Side-chain changes in a nanobody modelled against a bacterial acylphosphatase

The surface of bacterial acylphosphatase covered by this nanobody comprised one helix and the neighbouring β-strands, with hydrophobic side chains lying among charged and polar ones. The binding outcomes described here express the quality of predicted interfaces, and neither they nor the structures were tested by experiment.

The target sequence was: MERLAVRFTGLVQGVGFRMTAQAVAKDLRLTGWVRNEADGSVLMHVQGPPEVLARCLEQIPRKTFGRVDNAQSSPLPVERDETGFEIRH

The starting nanobody was: QVQLVETGGGLVQAGGSLRLSCAASGRLFSLLPVAWFRQAPGTEREFVALISFFGRTEYADSVKGRFVISRDNDKNMAYLQMNSLKSEDTAIYYCGATNSWHRDGYGNPDKYNYWGQGTQVTVSS

Co-folded model of the target and the binder:
């Protein structure tokens, strides 16, 4: 069980990106949240098994209607008892 | 932190083969794209091959069809199988890893956060 902060840049706001990220994460039974940032990026916190996180990070850029130019990840402490994957505002 | 160590370099005759290994330490290696770069004297580091954390590969045009990159996440290893070696393949080979995926920047060494110390490959005629 690992947790990542992932910052996506590119054409990622105003294109349904957060909905795409939520759909991918839910399908993979991952937990966390995704939020638009004021600088035009999208920040995602996502938690699950490392191999499932890798699938998530592969699928989101392929499935988005936008365009991911960069995705930078950093480890986070695991959140105990987290459920679901939310879009935050 | 990820630490990387390359092995498998050496002297080989043109037309021969070598297999390079990149041993990694660190709990999140399976989540990092891994690349091989090479550097000949008087040049900048040159992209050779990339393997993503989900197994997608990319190659420099100069090595396509001759080199094969692979990884084994259970063993924290990446590999570069080099076949049909030529004198222009002589270089120090480095494995690198990054916590940043880039759509168009995989060939830029400045985008990689972790590097090994390198292993010398020398191809004699």
């Amino acid at each position: 069980m690992e947790r990542l902060a992932v910052r996506f840049t590119g054409l990622v706001q105003g294109v349904g990106f957060r909905m795409t990220a939520q759909a991918v994460a839910k399908d993979l039974r991952l937990t966390g949240w995704v939020r638009n940032e004021a600088d035009g990026s999208v920040l995602m916190h996502v938690q699950g098994p490392p191999e499932v996180l890798a699938r998530c990070l592969e699928q989101i850029p392929r499935k988005t209607f936008g365009r991911v130019d960069n995705a930078q990840s950093s480890p986070l402490p695991v959140e105990r008892d987290e459920t679901g994957f939310e879009i935050r505002h | 932190q990820v630490q990387l160590v390359e092995t498998g370099g050496g002297l080989v005759q043109a037309g021969g083969s070598l297999r390079l290994s990149c041993a990694a330490s660190g709990r999140l290696f399976s989540l990092l794209p891994v690349a091989w770069f090479r550097q000949a004297p008087g040049t900048e580091r040159e992209f050779v091959a990339l393997i993503s954390f989900f197994g997608r590969t990319e190659y420099a045009d100069s090595v396509k069809g001759r080199f094969v990159i692979s990884r084994d996440n259970d063993k924290n290893m990446a590999y570069l199988q080099m076949n049909s070696l030529k004198s222009e393949d002589t270089a120090i080979y480095y494995c690198g890893a990054t916590n940043s995926w880039h759509r168009d920047g995989y060939g830029n060494p400045d985008k990689y956060n972790y590097w090994g110390q390198g292993t010398q490959v020398t191809v004699s005629s």

Residues are numbered sequentially along each chain, without an antibody numbering scheme, and all mutations were in the binder. In CDR1, R27 formed a salt bridge with target E2, L28 lay against target E2 and P75, and L31 met target L4, L53 and A54. In CDR2, F53 and F54 rested on the target helix. CDR3 ran alongside the target strand, making backbone hydrogen bonds from N99, W101 and R103 to target S73, A71 and D69, respectively. Each variant was made from, and compared with, the current lead, initially this starting design.

The first variant combined R27->Y with W101->N and was predicted to be very harmful. No reliable binding pose emerged. Tyrosine could not supply the positive charge that had paired with target E2, while asparagine offered little of the broad surface that tryptophan had laid against target V68, N70 and A71. Either loss could have been responsible.

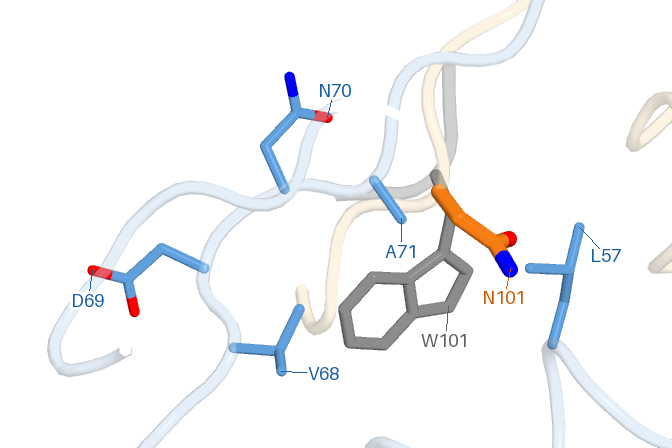
W101->N beside target L57, V68, D69, N70 and A71, with the old side chain in gray, the new one in orange and target residues in blue. Only one of the repeated predictions is pictured each time, with dashes for its possible hydrogen bonds; the text follows the consensus of the predictions, so the two can differ.

R27->M together with L28->S was predicted to be harmful, and the binder could not be placed with confidence. Methionine kept a long side chain but lacked the charge for target E2, and serine was too small to reproduce leucine's packing on target E2 and P75. The pair plausibly loosened this end of CDR1.

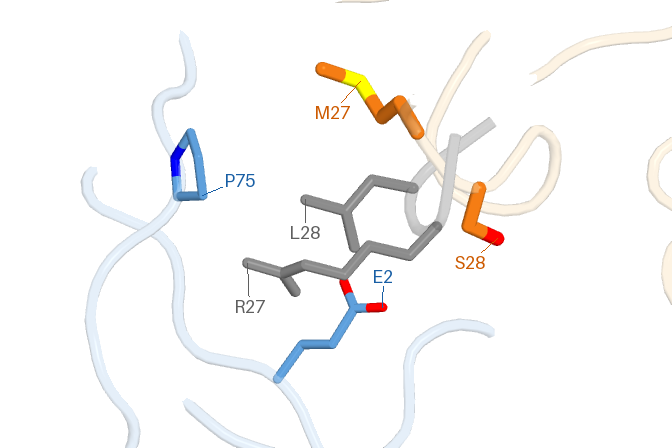
L28->S and R27->M near target E2 and P75.

For R27->K with L31->Y, the prediction was harmful, again without a dependable pose. Lysine preserved the charge and might still have paired with target E2. Tyrosine, however, brought a large ring to the site where leucine had fitted against target L4, L53 and A54. Crowding was a reasonable explanation, although the two mutations were not separated.

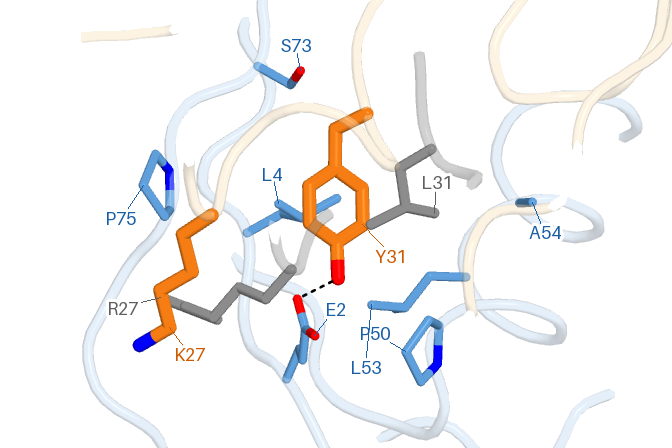
L31->Y and R27->K with target E2, L4, L53 and A54.

Combining F54->V in CDR2 with H102->Y in CDR3 was predicted to be helpful. Phenylalanine had packed on target E58, whereas the compact valine met both A54 and E58 of the helix. Tyrosine lost histidine's hydrogen bond to target N70 but still lay against it. Elsewhere, binder R56 gained a salt bridge with target E58 and W101 reached target P61, while L28 left target P75 and N99 lost a hydrogen bond to target S73. A closer fit to the helix may have outweighed these losses. Both mutations entered the current lead, and neither could be credited alone.

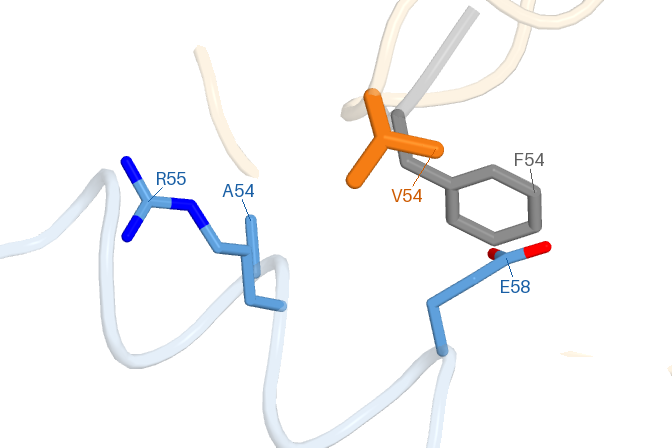
F54->V against target A54, R55 and E58.

On its own, Y102->F was predicted to be harmless. Phenylalanine packed on target N70 as tyrosine had, suggesting that the hydroxyl contributed little. The backbone of binder W101 lost its hydrogen bond to N70 at no evident cost. With nothing gained, the current lead kept tyrosine.

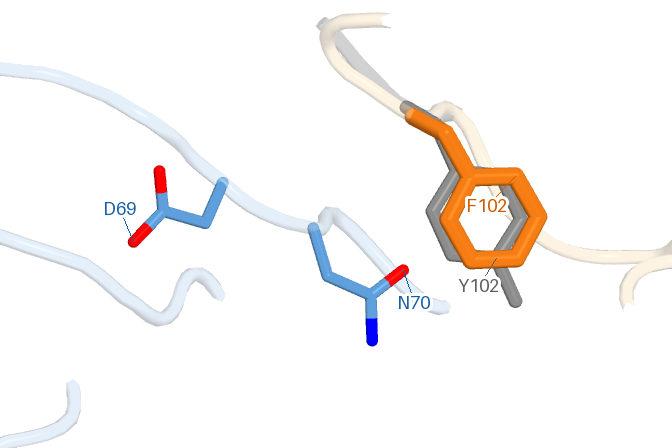
Y102->F beside target D69 and N70.

The next variant carried L31->M and S100->L, a pairing predicted to be very harmful. It yielded no trustworthy pose. Methionine was longer and more flexible than the leucine seated on target L4, L53 and A54. Serine 100 had only grazed target N70, A71 and Q72, so leucine there may have added unwelcome bulk beside the paired strands. Which change mattered remained unresolved.

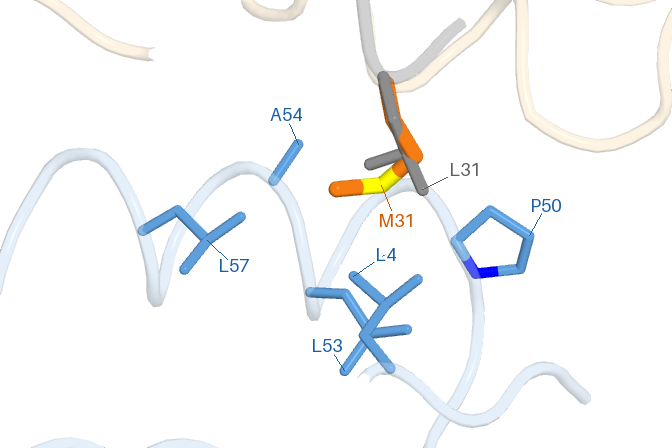
L31->M among target L4, P50, L53, A54 and L57.

S30->A with L31->V was predicted to be harmless. Alanine settled against target P50, which serine had scarcely reached. The shorter valine retained target L53 and A54 but gave up L4. Binder L28 now packed on target L4 and P75, and R27 on target E2, so the neighbouring residues appeared to compensate. The current lead was unchanged.

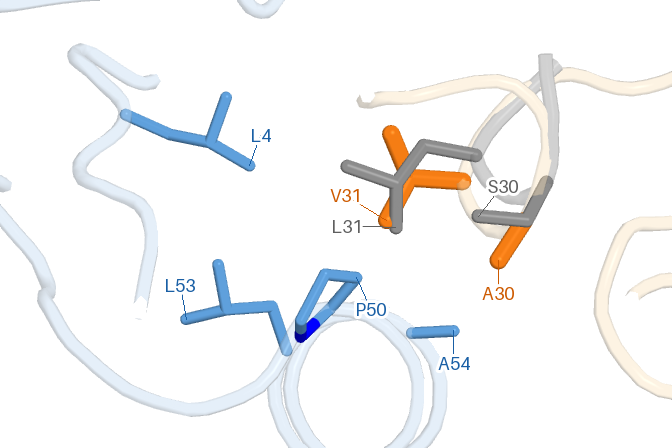
L31->V and S30->A near target L4, P50, L53 and A54.

A very harmful effect was predicted for L31->E with V54->L, and no credible complex was obtained. Glutamate would have placed a charge against hydrophobic target L4, L53 and A54, where shedding water is costly. Leucine also enlarged the side chain facing target A54 and E58. The buried charge seemed the likelier cause, since the starting design had accommodated phenylalanine at binder position 54.

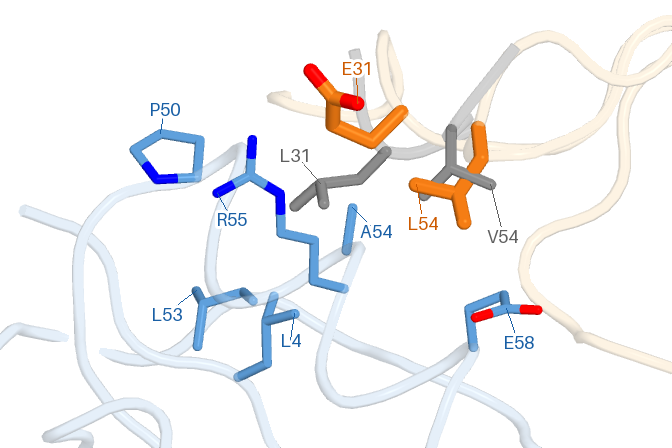
L31->E and V54->L with target L4, L53, A54, R55 and E58.

Introducing glutamine twice in CDR3, as N99->Q and Y102->Q, was predicted to be harmful. Q99 kept asparagine's backbone hydrogen bonds to target S73. Q102 exchanged ring packing on target N70 for a hydrogen bond, and binder S100 gained one to target Q72. The added polar contacts may have been worth less than the aromatic surface they replaced, although an effect of the longer side chain at position 99 could not be excluded.

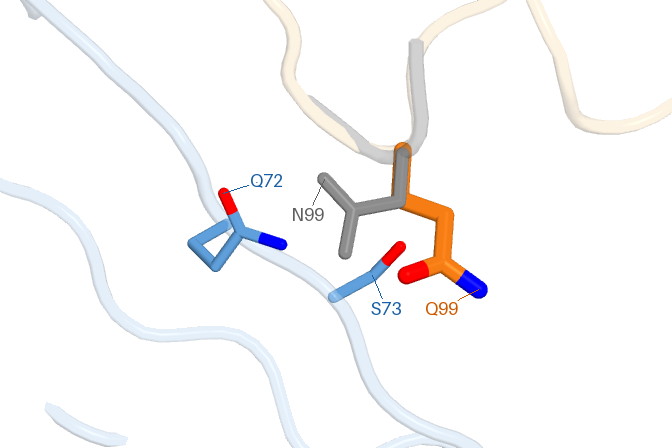
N99->Q beside target Q72 and S73.

W101->F with Y102->L was predicted to be very harmful, leaving the binder without a well-defined position. Tryptophan had spanned target P61 on the helix and V68 on the strand while its backbone bonded to target N70 and A71. The smaller phenylalanine may have filled that space poorly, and leucine removed the ring lying on target N70. Both replacements of W101 thus accompanied a large predicted loss, though each came with a second mutation.

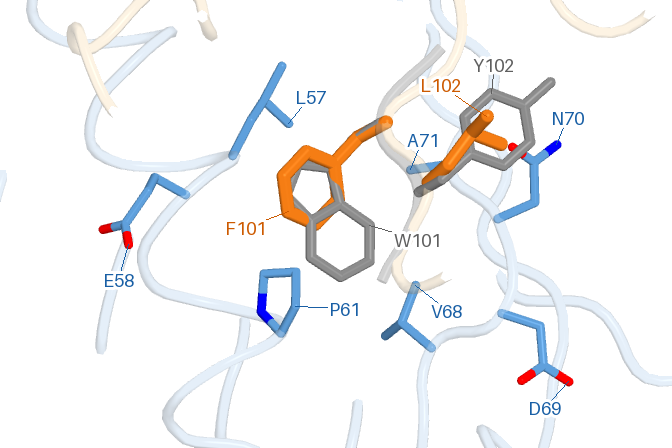
W101->F and Y102->L with target P61, V68, N70 and A71.

When L31->V was paired with S52->G, the variant was predicted to be helpful. Valine this time retained leucine's contacts with target L4, L53 and A54. Serine 52 had only brushed target E58, and glycine made no persistent contact. Binder L28 gained packing on target L4 and P75, and R27 on target E2, but those gains had also appeared in the harmless variant containing valine. Glycine may instead have let CDR2 settle more comfortably. Both mutations were carried into the current lead.

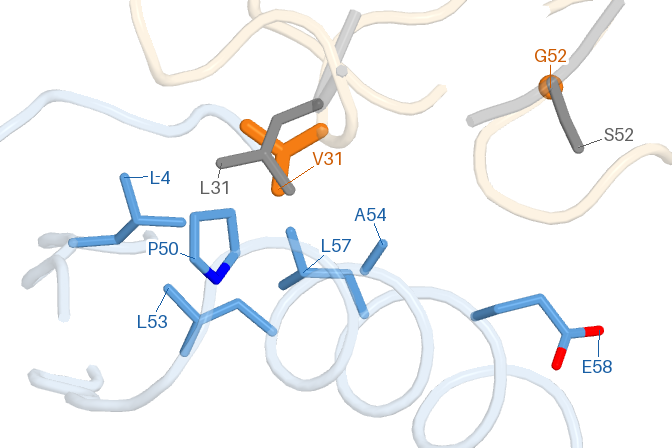
L31->V and S52->G near target L4, L53, A54 and E58.

The reversion V31->L was predicted to be harmless. Leucine covered the same target L4, L53 and A54, although binder L28 lost contact with target L4 and the N99 backbone lost a hydrogen bond to target S73. Because the two residues performed alike, the preceding improvement probably came from G52. Valine stayed in the current lead.

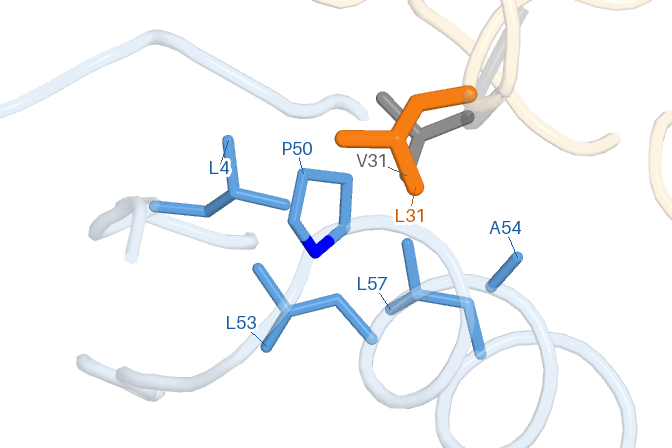
V31->L among target L4, L53, A54 and L57.

L28->M combined with V54->H gave a variant predicted to be harmful. Methionine kept target E2 and L4 but missed P75, and binder R27 no longer packed on target E2. Histidine retained contact with target R55 and E58 and hydrogen-bonded to the R55 backbone, but abandoned target A54. The new bond apparently did not repay the hydrophobic packing lost across the two sites.

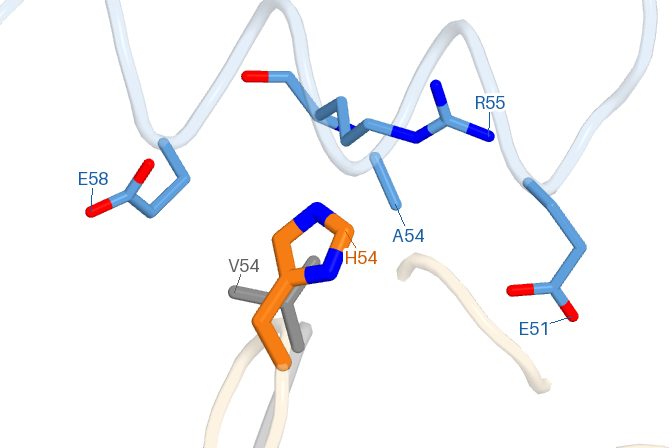
V54->H against target E51, A54, R55 and E58.

The single mutation F53->Y was predicted to be very helpful. Phenylalanine had packed on target A54, L57 and E58, and tyrosine kept A54 and L57. Binder W101 gained packing on target D69, while the N99 backbone lost a hydrogen bond to target S73. A hydroxyl can suit the partly exposed rim of a hydrophobic patch, but no hydrogen bond from it was identified, and the contacts did not explain so large a gain. This variant became the current lead.

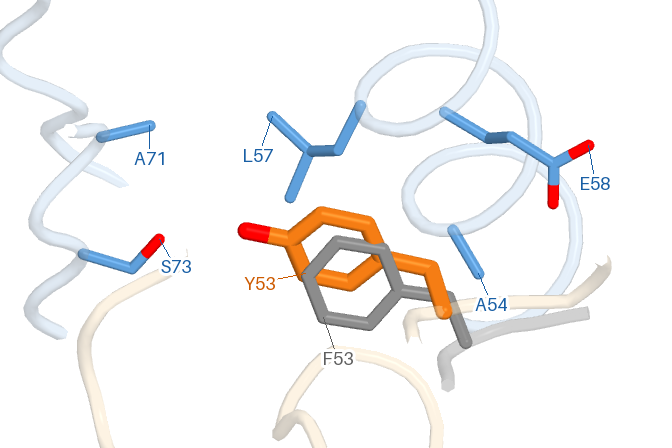
F53->Y with target A54, L57, E58, A71 and S73.

Removing a CDR1 side chain through L28->G was predicted to be very harmful. Leucine had covered target E2, L4 and P75, whereas glycine made only glancing contact with E2. Binder R27 also lost its salt bridge with E2, and V31 lost packing on target L57. Renewed hydrogen bonds from N99 to target S73 did not compensate. This isolated change suggested that L28 both supplied packing and held its neighbours in place.

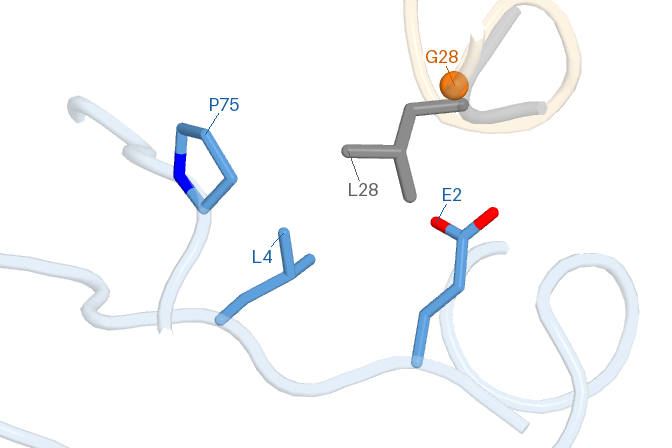
L28->G near target E2, L4 and P75.

L28->K with V31->A was predicted to be very harmful. Lysine packed on target E2 but formed no salt bridge and lost target L4 and P75. Alanine only skimmed target E51 and A54, where valine had engaged L4, L53, A54 and L57. The salt bridge of binder R27 and the packing of V54 on target A54 also disappeared. CDR1 appeared to have lost its hydrophobic footing, which small gains at N99 and W101 could not offset.

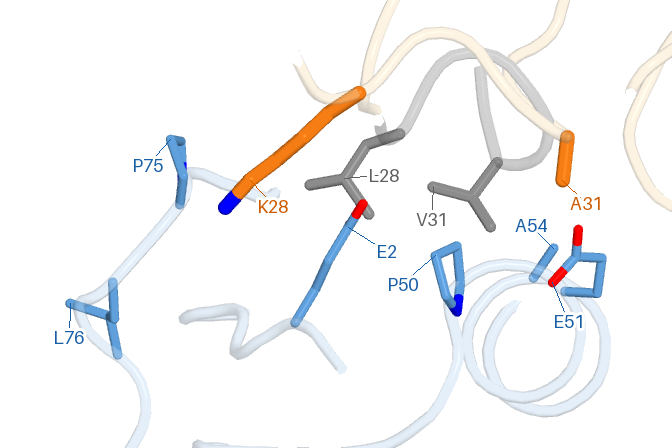
V31->A and L28->K near target E2, E51, A54 and P75, with the old binder laid onto the new pose.

The best design overall was the F53->Y variant, which also carried L31->V, S52->G, F54->V and H102->Y. Its interface was confidently modelled and predicted to be far better than that of the starting nanobody.

Its sequence was: QVQLVETGGGLVQAGGSLRLSCAASGRLFSVLPVAWFRQAPGTEREFVALIGYVGRTEYADSVKGRFVISRDNDKNMAYLQMNSLKSEDTAIYYCGATNSWYRDGYGNPDKYNYWGQGTQVTVSS

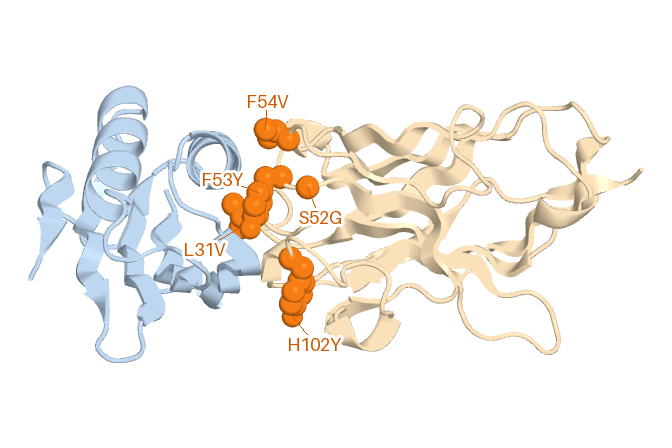
The final complex, with the target in pale blue, the binder in pale orange and side chains differing from the start as orange spheres.

Against this target, the predictions favored a hydrophobic CDR1, with leucine at binder position 28 over target L4 and P75, valine or leucine at 31 against target L4, L53 and A54, and R27 retained beside target E2. Along the helix they favored tyrosine at binder position 53 over target A54 and L57, accompanied by glycine at 52 and a compact valine at 54. Along the strand they favored intact CDR3 backbone pairing, W101 across target P61 and V68, and tyrosine or phenylalanine at 102 against target N70. The changes to avoid, mostly inferred from paired mutations, were tiny or charged residues at binder positions 28 and 31, longer side chains at 31, smaller ones at 101, and hydrogen bonds gained at the expense of packing.